Q: How does an antibody grip a surface that mixes greasy side chains, acidic groups and exposed loop backbone? This site on a DUF7828 domain-containing protein from Enterobacterales poses that problem.

Target: MKQKPVKNALIMFGSAYLVNAEEISPIFGKFYCFYCTSPMIYVCANESQKEHFVHDLTALTYQAADICPYLMPD

Starting Fv: VH: QVQLVQSGAEVKKPGSSVKVSCKASGGTISKYVVSWVRQAPGQGLEWMGGIVLIFGEINYAQKFQGRVTITADESTSTAYMELSSLRSEDTAVYYCARESENQRFTAFFAIWGQGTMVTVSS VL: DIQMTQSPSTLSASVGDRVTITCRASQSVSSWLAWYQQKPGKAPKLLIYKASNLQSGVPSRFSGSGSGTEFTLTISSLQPDDFATYYCQQSLSYPLTFGGGTKVEIK

Modelled complex:
């Protein structure tokens, strides 16, 4: 399973809030994909990419892997 | 134009508790990280804990775990910090601090209360 | 816990000097670092957020740089209003932690 980096994700505490990885500290910890609602992992900036989210591939459902535009079959 | 106004100075005996209030005027506290930071005389800044009320999230520094309680009341826009089992080492100025609106969820604090001196002496 | 170490602890300087203060993290904090200024009897004032962004209302002689474990606060030409203590603070992970402070004194 390949995936594309994602700039925005949801944080969900009663209500859903769309957040940008460059503008939120990772201390808040519970991020979800806007499209498929799967858990996301915060990735800190490195030499080649700014802060972003990636899917937690260990927590994917079959349906999420099918519908999410950021997830690609190998 | 949010201001954080803290309750007044307190003199306490060892073994007692203190509860410091921090009221936001001209804004709210529920959608922001609000932290409590103390400073002993002549010493640096020490983070005690913080609250994000809309997330129901409260975090304490391990040093204060079990002695500190942080709460907030959205209806009065007031945060509270209670420190129990006071010792002379707890003599410090206690600050509350909040993020600005433009830096929400960064845990960087643009807005600070005036500080509350708590003196613990026999 | 991420330890924040500032150097020097005290710095003597004259008006007009270029002043550099260093903050070192015990592990990477990426860019999740702020700088504060504090004068005696006053609350801290946010100067720089997310390593290099100047807070609104802060003079442009203040700048921040660095990422990962090494950060600097620079005052390009020290002014009388700048004699104060400076603290770094990381917000990558709980507990939030401050550096020990750097006191900038008049020479």
């Amino acid at each position: 399973m390949k995936q594309k980096p994602v700039k925005n994700a949801l944080i969900m505490f009663g209500s859903a809030y769309l957040v940008n990885a460059e503008e939120i500290s990772p201390i808040f910890g519970k991020f979800y994909c806007f499209y498929c609602t799967s858990p996301m992992i915060y990735v800190c900036a490195n030499e080649s990419q700014k802060e972003h989210f990636v899917h937690d591939l260990t927590a994917l459902t079959y349906q999420a892997a099918d519908i999410c535009p950021y997830l690609m079959p190998d | 134009q949010v201001q954080l106004v803290q309750s007044g100075a307190e003199v306490k005996k060892p073994g007692s508790s203190v509860k410091v209030s921090c009221k936001a005027s001209g804004g709210t506290i529920s959608k922001y990280v609000v932290s409590w930071v103390r400073q002993a005389p002549g010493q640096g800044l020490e983070w005690m804990g913080g609250i994000v009320l809309i997330f129901g999230e409260i975090n304490y520094a391990q040093k204060f775990q079990g002695r500190v309680t942080i709460t907030a009341d959205e209806s009065t826009s007031t945060a509270y910090m209670e420190l129990s089992s006071l010792r002379s080492e707890d003599t410090a100025v206690y600050y509350c601090a909040r993020e600005s609106e433009n830096q929400r969820f960064t845990a960087f604090f643009a807005i600070w209360g005036q500080g509350t001196m708590v003196t613990v002496s026999s | 816990d991420i330890q924040m170490t500032q150097s020097p602890s005290t710095l003597s300087a004259s008006v007009g000097d270029r002043v550099t203060i260093t903050c070192r993290a015990s592990q990477s904090v990426s860019s999740w670092l702020a700088w504060y200024q504090q004068k005696p009897g006053k609350a801290p004032k946010l100067l720089i957020y997310k390593a290099s962004n100047l807070q609104s209302g802060v003079p442009s002689r203040f700048s921040g740089s660095g990422s990962g474990t090494e950060f600097t606060l620079t005052i390009s030409s020290l002014q009388p209003d700048d004699f104060a203590t400076y603290y770094c603070q990381q917000s990558l992970s709980y507990p939030l932690t401050f550096g020990g402070g750097t006191k900038v004194e008049i020479k």

A: Every effect on binding here comes from computation rather than experiment, as does every structure. H: and L: mark the heavy and light chains, each numbered sequentially; unprefixed residues are the target's.

Q: L:W32 in CDR-L1 lies against I24, S25 and P26 and hydrogen-bonds to Y42; L:L92 in CDR-L3 touches P26. Is L:W32→H with L:L92→Y neutral for binding?

A: No, it's predicted to be detrimental. Histidine keeps P26 and the Y42 bond but loses I24 and S25, while tyrosine adds C44. The smaller ring probably covers this loop less well.

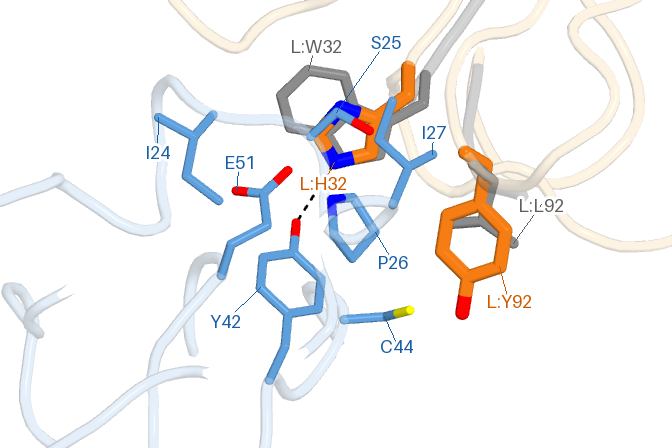
L:W32→H and L:L92→Y near P26, Y42 and C44, with old side chains gray, new ones orange and target residues blue. The close-ups each come from a single predicted structure, whose polar contacts are dashed; the discussion ignores those that don't recur across predictions.

Q: L:K50 in CDR-L2 bonds to the E22 backbone and forms a salt bridge with E51; L:Y94 in CDR-L3 rests on I27. Does binding get better or worse with L:K50→I and L:Y94→L?

A: Worse, by prediction. Leucine still meets I27, but isoleucine makes neither polar link, plausibly the main cost.

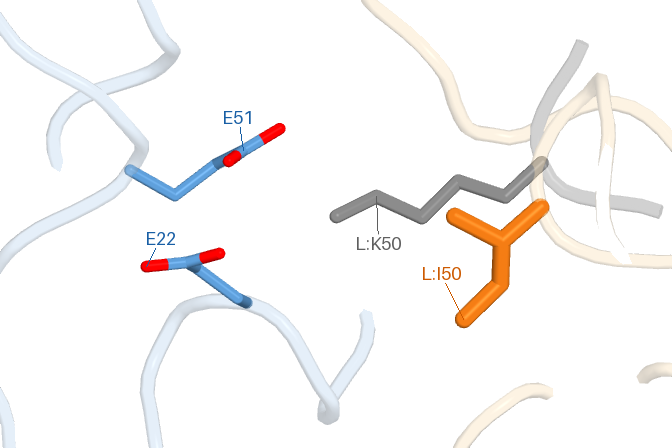
L:K50→I near E22 and E51.

Q: H:F105 in CDR-H3 sits among I11, I24 and F28, its backbone bonded to that of S25; L:S30 in CDR-L1 touches C44. Characterise H:F105→I with L:S30→T.

A: Greatly impaired binding is predicted. The mutant cannot be placed reliably on the target, so contacts offer no explanation.

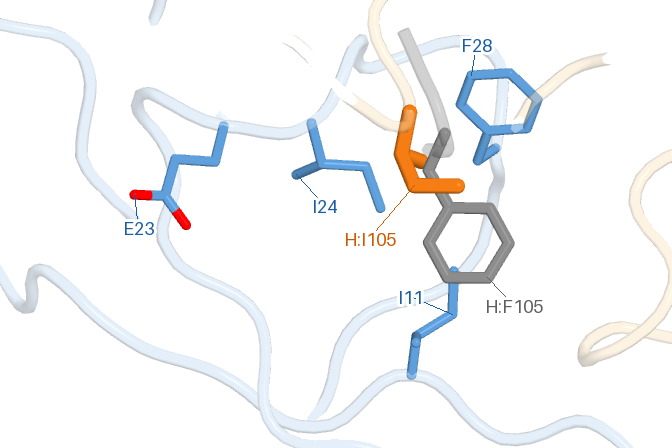
H:F105→I with I11, I24 and F28.

Q: In CDR-H2, H:I54 touches Y17, and H:F55 touches I11, F13 and F28. Do H:I54→G and H:F55→L tend to improve or spoil binding?

A: They improve predicted binding, and this mutant becomes the working design. Glycine loses Y17 and leucine keeps only F13, but H:K31, H:V52 and H:F105 now meet F13 too. Less bulk may let the loops close around that ring.

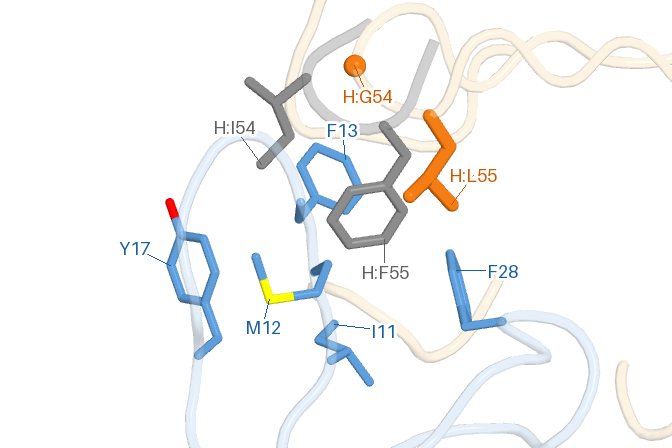
H:I54→G and H:F55→L near F13, Y17 and F28.

Q: L:S30 touches C44, and L:Y94 touches I27. How do L:S30→V and L:Y94→I affect the favourability of binding?

A: In the model, it goes down. Both keep their partners, but H:K31 and H:L55 leave F13, and L:W32 leaves P26. The branched replacements may disturb the overall fit.

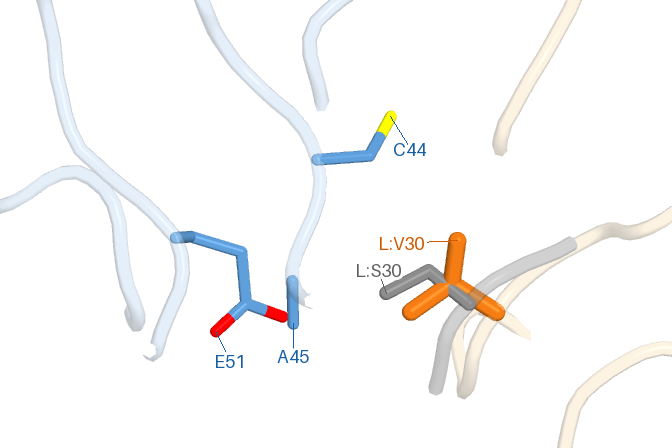
L:S30→V near C44, A45 and E51.

Q: H:R104 in CDR-H3 leans on Y17 and hydrogen-bonds to it; L:S31 in CDR-L1 has no stable partner. Is H:R104→G with L:S31→D worth pursuing?

A: No, it's expected to bind worse. Glycine gives up Y17, and aspartate brings negative charge near E51. Either could hurt.

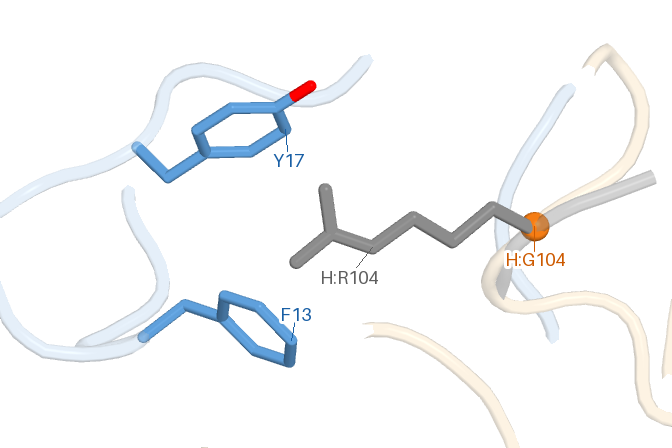
H:R104→G near F13 and Y17.

Q: H:Y32 in CDR-H1 grazes F13; H:T106 in CDR-H3 skims E23, S25 and F28. Is H:Y32→R with H:T106→D neutral?

A: Yes, about neutral in the prediction, so neither is kept. Arginine finds no lasting contact and aspartate stays peripheral. Gains and losses nearby seem to cancel.

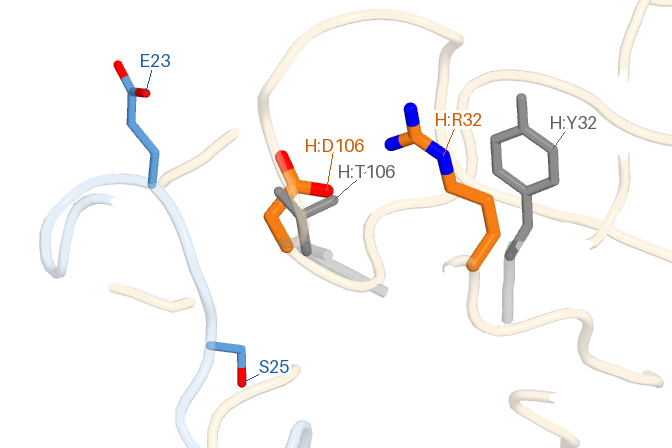
H:Y32→R and H:T106→D, shown with E23 and S25.

Q: H:F105 now contacts I11, F13, V19, I24 and F28, while H:Y32 only brushes F13. Is binding better or worse with H:F105→W and H:Y32→V?

A: Most likely neither, as modelled, and the working design stands. Tryptophan trades I11 for Y17, valine has no steady partner, and H:R104 stops leaning on Y17. Contact appears redistributed rather than increased.

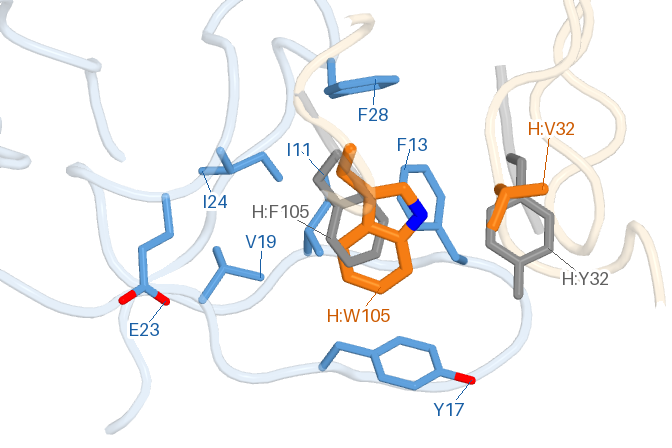
H:F105→W and H:Y32→V, shown with F13, Y17, V19 and F28.

Q: Characterise H:F105→L in that same hydrophobic patch, with H:T106→V at its lightly touching neighbour.

A: Impaired binding, computationally. Leucine keeps the S25 backbone bond but loses I11 and V19; valine remains marginal, and L:W32 loses its Y42 bond. Leucine probably cannot span the patch as a ring does.

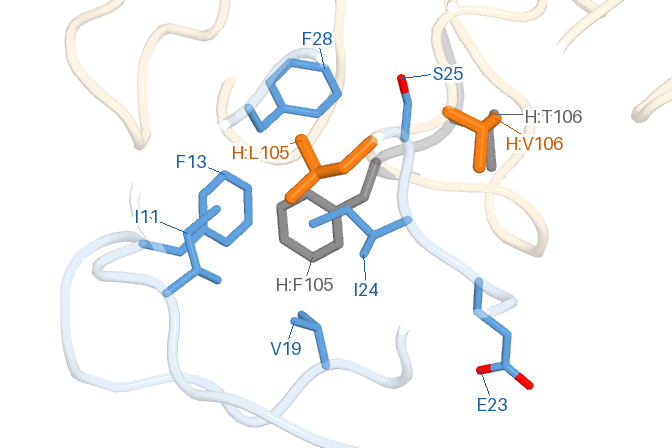
H:F105→L and H:T106→V near I11, V19, I24 and F28.

Q: H:A107 in CDR-H3 grazes I27 and F28, and L:Y94 rests on I27. Do H:A107→N and L:Y94→R improve or spoil binding?

A: They're predicted to spoil it. Asparagine gains nothing, while arginine keeps I27 and bonds to its backbone. Weaker heavy-chain packing on I11 and F13 may outweigh that bond.

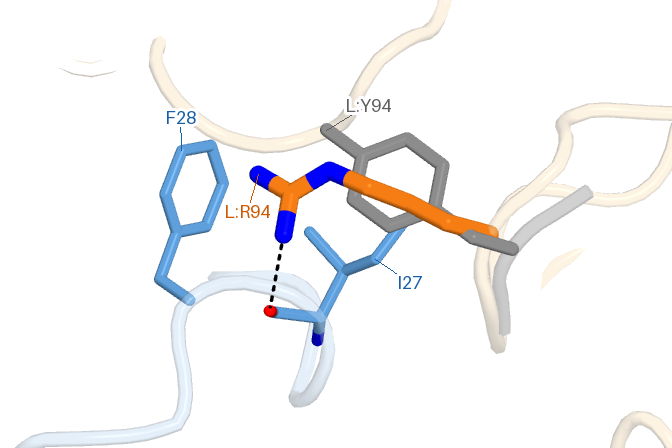
L:Y94→R near I27 and F28.

Q: H:S30 in CDR-H1 brushes F13; L:W32 covers E23 through P26 and bonds to Y42. What do H:S30→N and L:W32→Q do to the favourability of binding?

A: It falls sharply in the prediction. Asparagine has no stable contact. Glutamine keeps S25 and P26 and bonds to the I24 backbone, but loses the Y42 bond and the packing against E23 and I24. As with histidine, tryptophan's broad face seems to be missed.

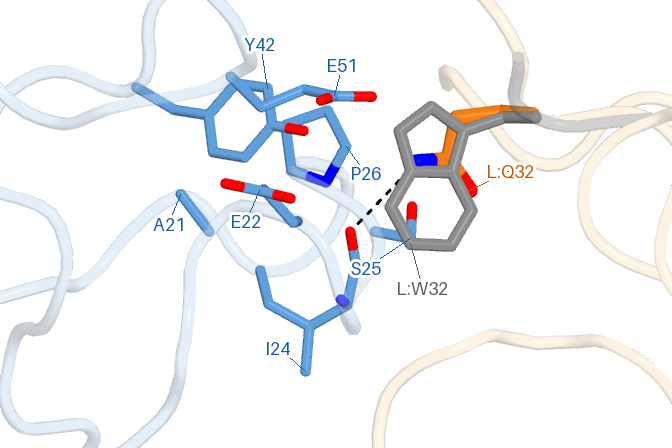
L:W32→Q near I24, S25, P26 and Y42.

Q: H:T106 skims E23, S25 and F28, and L:L92 touches P26. Is H:T106→S with L:L92→V worth pursuing?

A: Not for predicted binding, which hardly changes. Serine stays peripheral and valine still reaches P26, so the trimmed atoms appear to matter little.

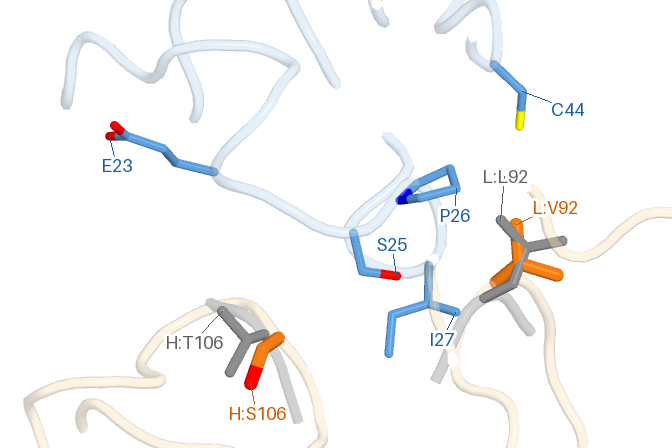
H:T106→S and L:L92→V near S25, P26 and I27.

Q: L:S30 sits against C44, and L:S93 in CDR-L3 grazes I27. Is L:S30→E with L:S93→N neutral?

A: No, it's computed to be strongly detrimental. Asparagine changes little. Glutamate keeps C44 but lies close to E51, suggesting charge repulsion.

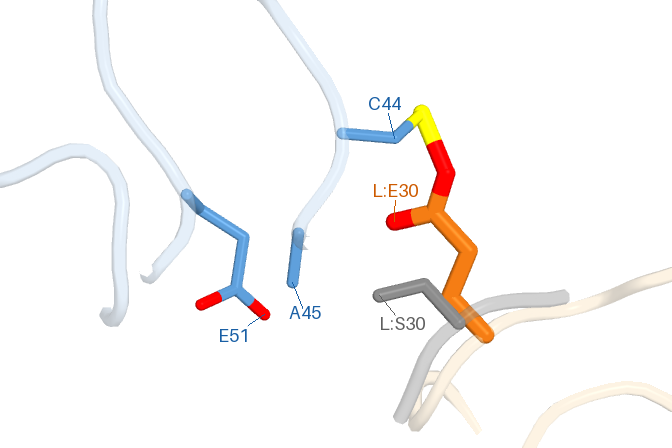
L:S30→E near C44, A45 and E51.

Q: H:V52 in CDR-H2 contacts F13 and F28, which H:F105 shares along with I11, V19 and I24. Does binding get better or worse with H:V52→A and H:F105→Y?

A: Better, in the model, and both join the working design. Alanine only brushes F13, and tyrosine loses I11 and F28. However, H:G54 gains a backbone hydrogen bond with G14, and H:L55 reaches I11. CDR-H2 may be settling closer, though neither substitution can take sole credit.

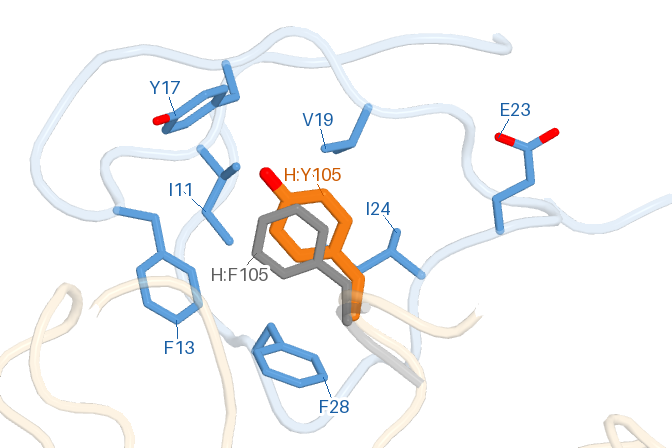
H:F105→Y near F13, V19 and I24.

Q: H:K31 in CDR-H1 now just grazes F13 and Y17, as L:S93 does I27. Characterise H:K31→P with L:S93→Q.

A: Severely impaired binding is expected. Glutamine stays marginal and proline has no steady contact, while H:G54 loses its G14 bond and H:Y105 leaves F13. Proline's rigid backbone may displace neighbouring loops.

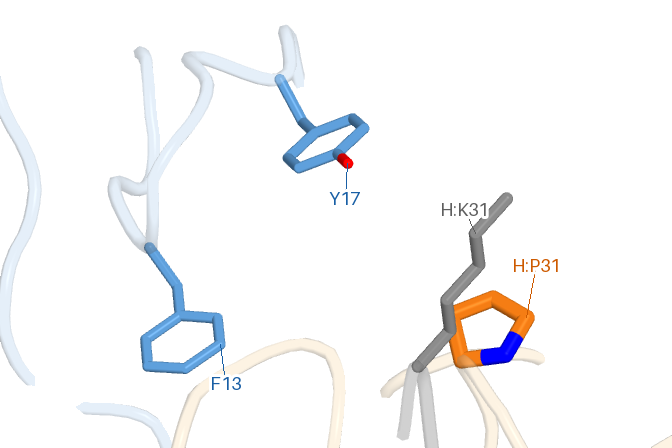
H:K31→P near F13 and Y17.

Q: H:L55 touches I11, F13 and F28; H:Y105 touches F13, V19 and I24. Do H:L55→K and H:Y105→W improve or spoil binding?

A: They improve modelled binding, and both are carried forward. Lysine lies along F13 and F28 and bonds to the backbone of F28 and G29; tryptophan adds I11, Y17 and F28. The earlier tryptophan mutant comes out neutral, so the gain may depend on lysine or on the altered surroundings.

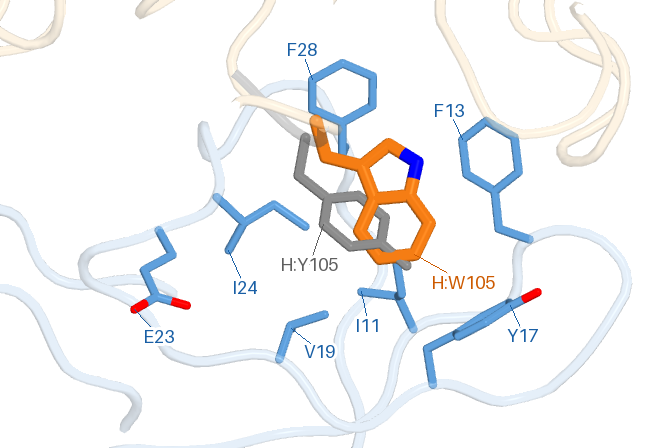
H:Y105→W among I11, F13, Y17, V19, I24 and F28.

Q: H:K55 holds those rings and backbone groups, while L:L96 in CDR-L3 brushes I27. How do H:K55→I and L:L96→D affect the favourability of binding?

A: It's predicted to drop. Isoleucine keeps only F13, and aspartate remains at the edge of I27. Losing lysine's bonds, or placing charge by a greasy residue, may outweigh a new backbone bond between L:L92 and I27.

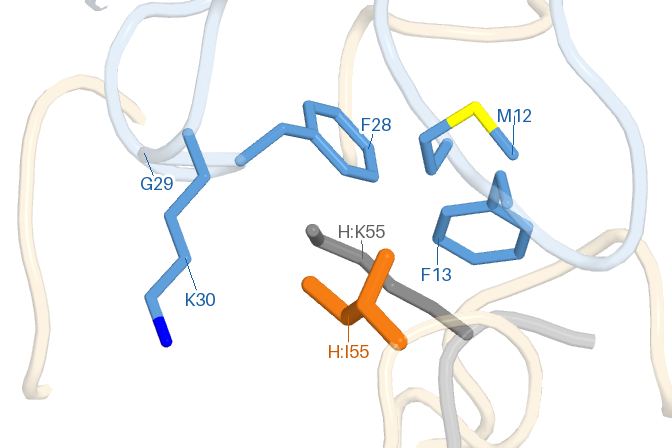
H:K55→I near F13, F28 and G29.

Q: Which design comes out best overall?

A: The one carrying H:V52→A, H:I54→G, H:F55→K and H:F105→W, with the light chain unchanged. It is predicted to bind far better than the start, with a confidently modelled interface.

Final Fv: VH: QVQLVQSGAEVKKPGSSVKVSCKASGGTISKYVVSWVRQAPGQGLEWMGGIALGKGEINYAQKFQGRVTITADESTSTAYMELSSLRSEDTAVYYCARESENQRWTAFFAIWGQGTMVTVSS VL: DIQMTQSPSTLSASVGDRVTITCRASQSVSSWLAWYQQKPGKAPKLLIYKASNLQSGVPSRFSGSGSGTEFTLTISSLQPDDFATYYCQQSLSYPLTFGGGTKVEIK

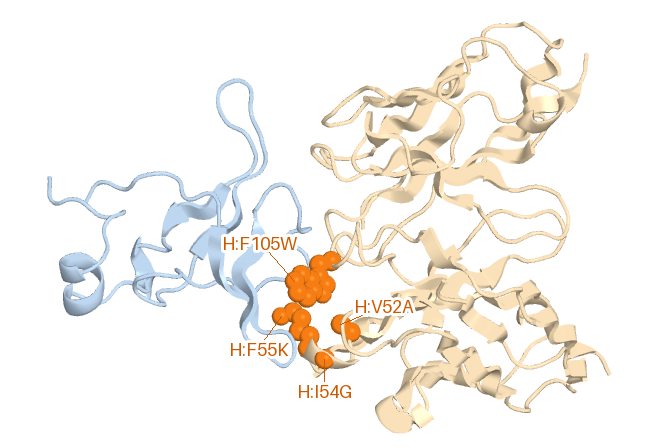
The final complex, with the target pale blue, the binder pale orange and side chains that differ from the start as orange spheres.

Q: So what does this target want from a binder?

A: The predictions favour an aromatic ring at H:105, lying across the hydrophobic patch around F13, V19 and I24 with its backbone bonded to S25. In CDR-H2 they favour small residues at H:52 and H:54, near F13 and G14, and lysine at H:55, which offers both a greasy stem and a hydrogen-bonding tip.

On the light chain, they favour L:W32 over I24 through P26 and bonded to Y42, L:K50 paired with E51, a small L:S30 at C44, and L:Y94 on I27. H:106 and L:92 appear more tolerant.

They disfavour acidic residues near E51, aliphatic side chains at H:105, smaller replacements for L:W32, glycine at H:104 and proline at H:31. Because the substitutions come in pairs, each preference at a single position remains an inference.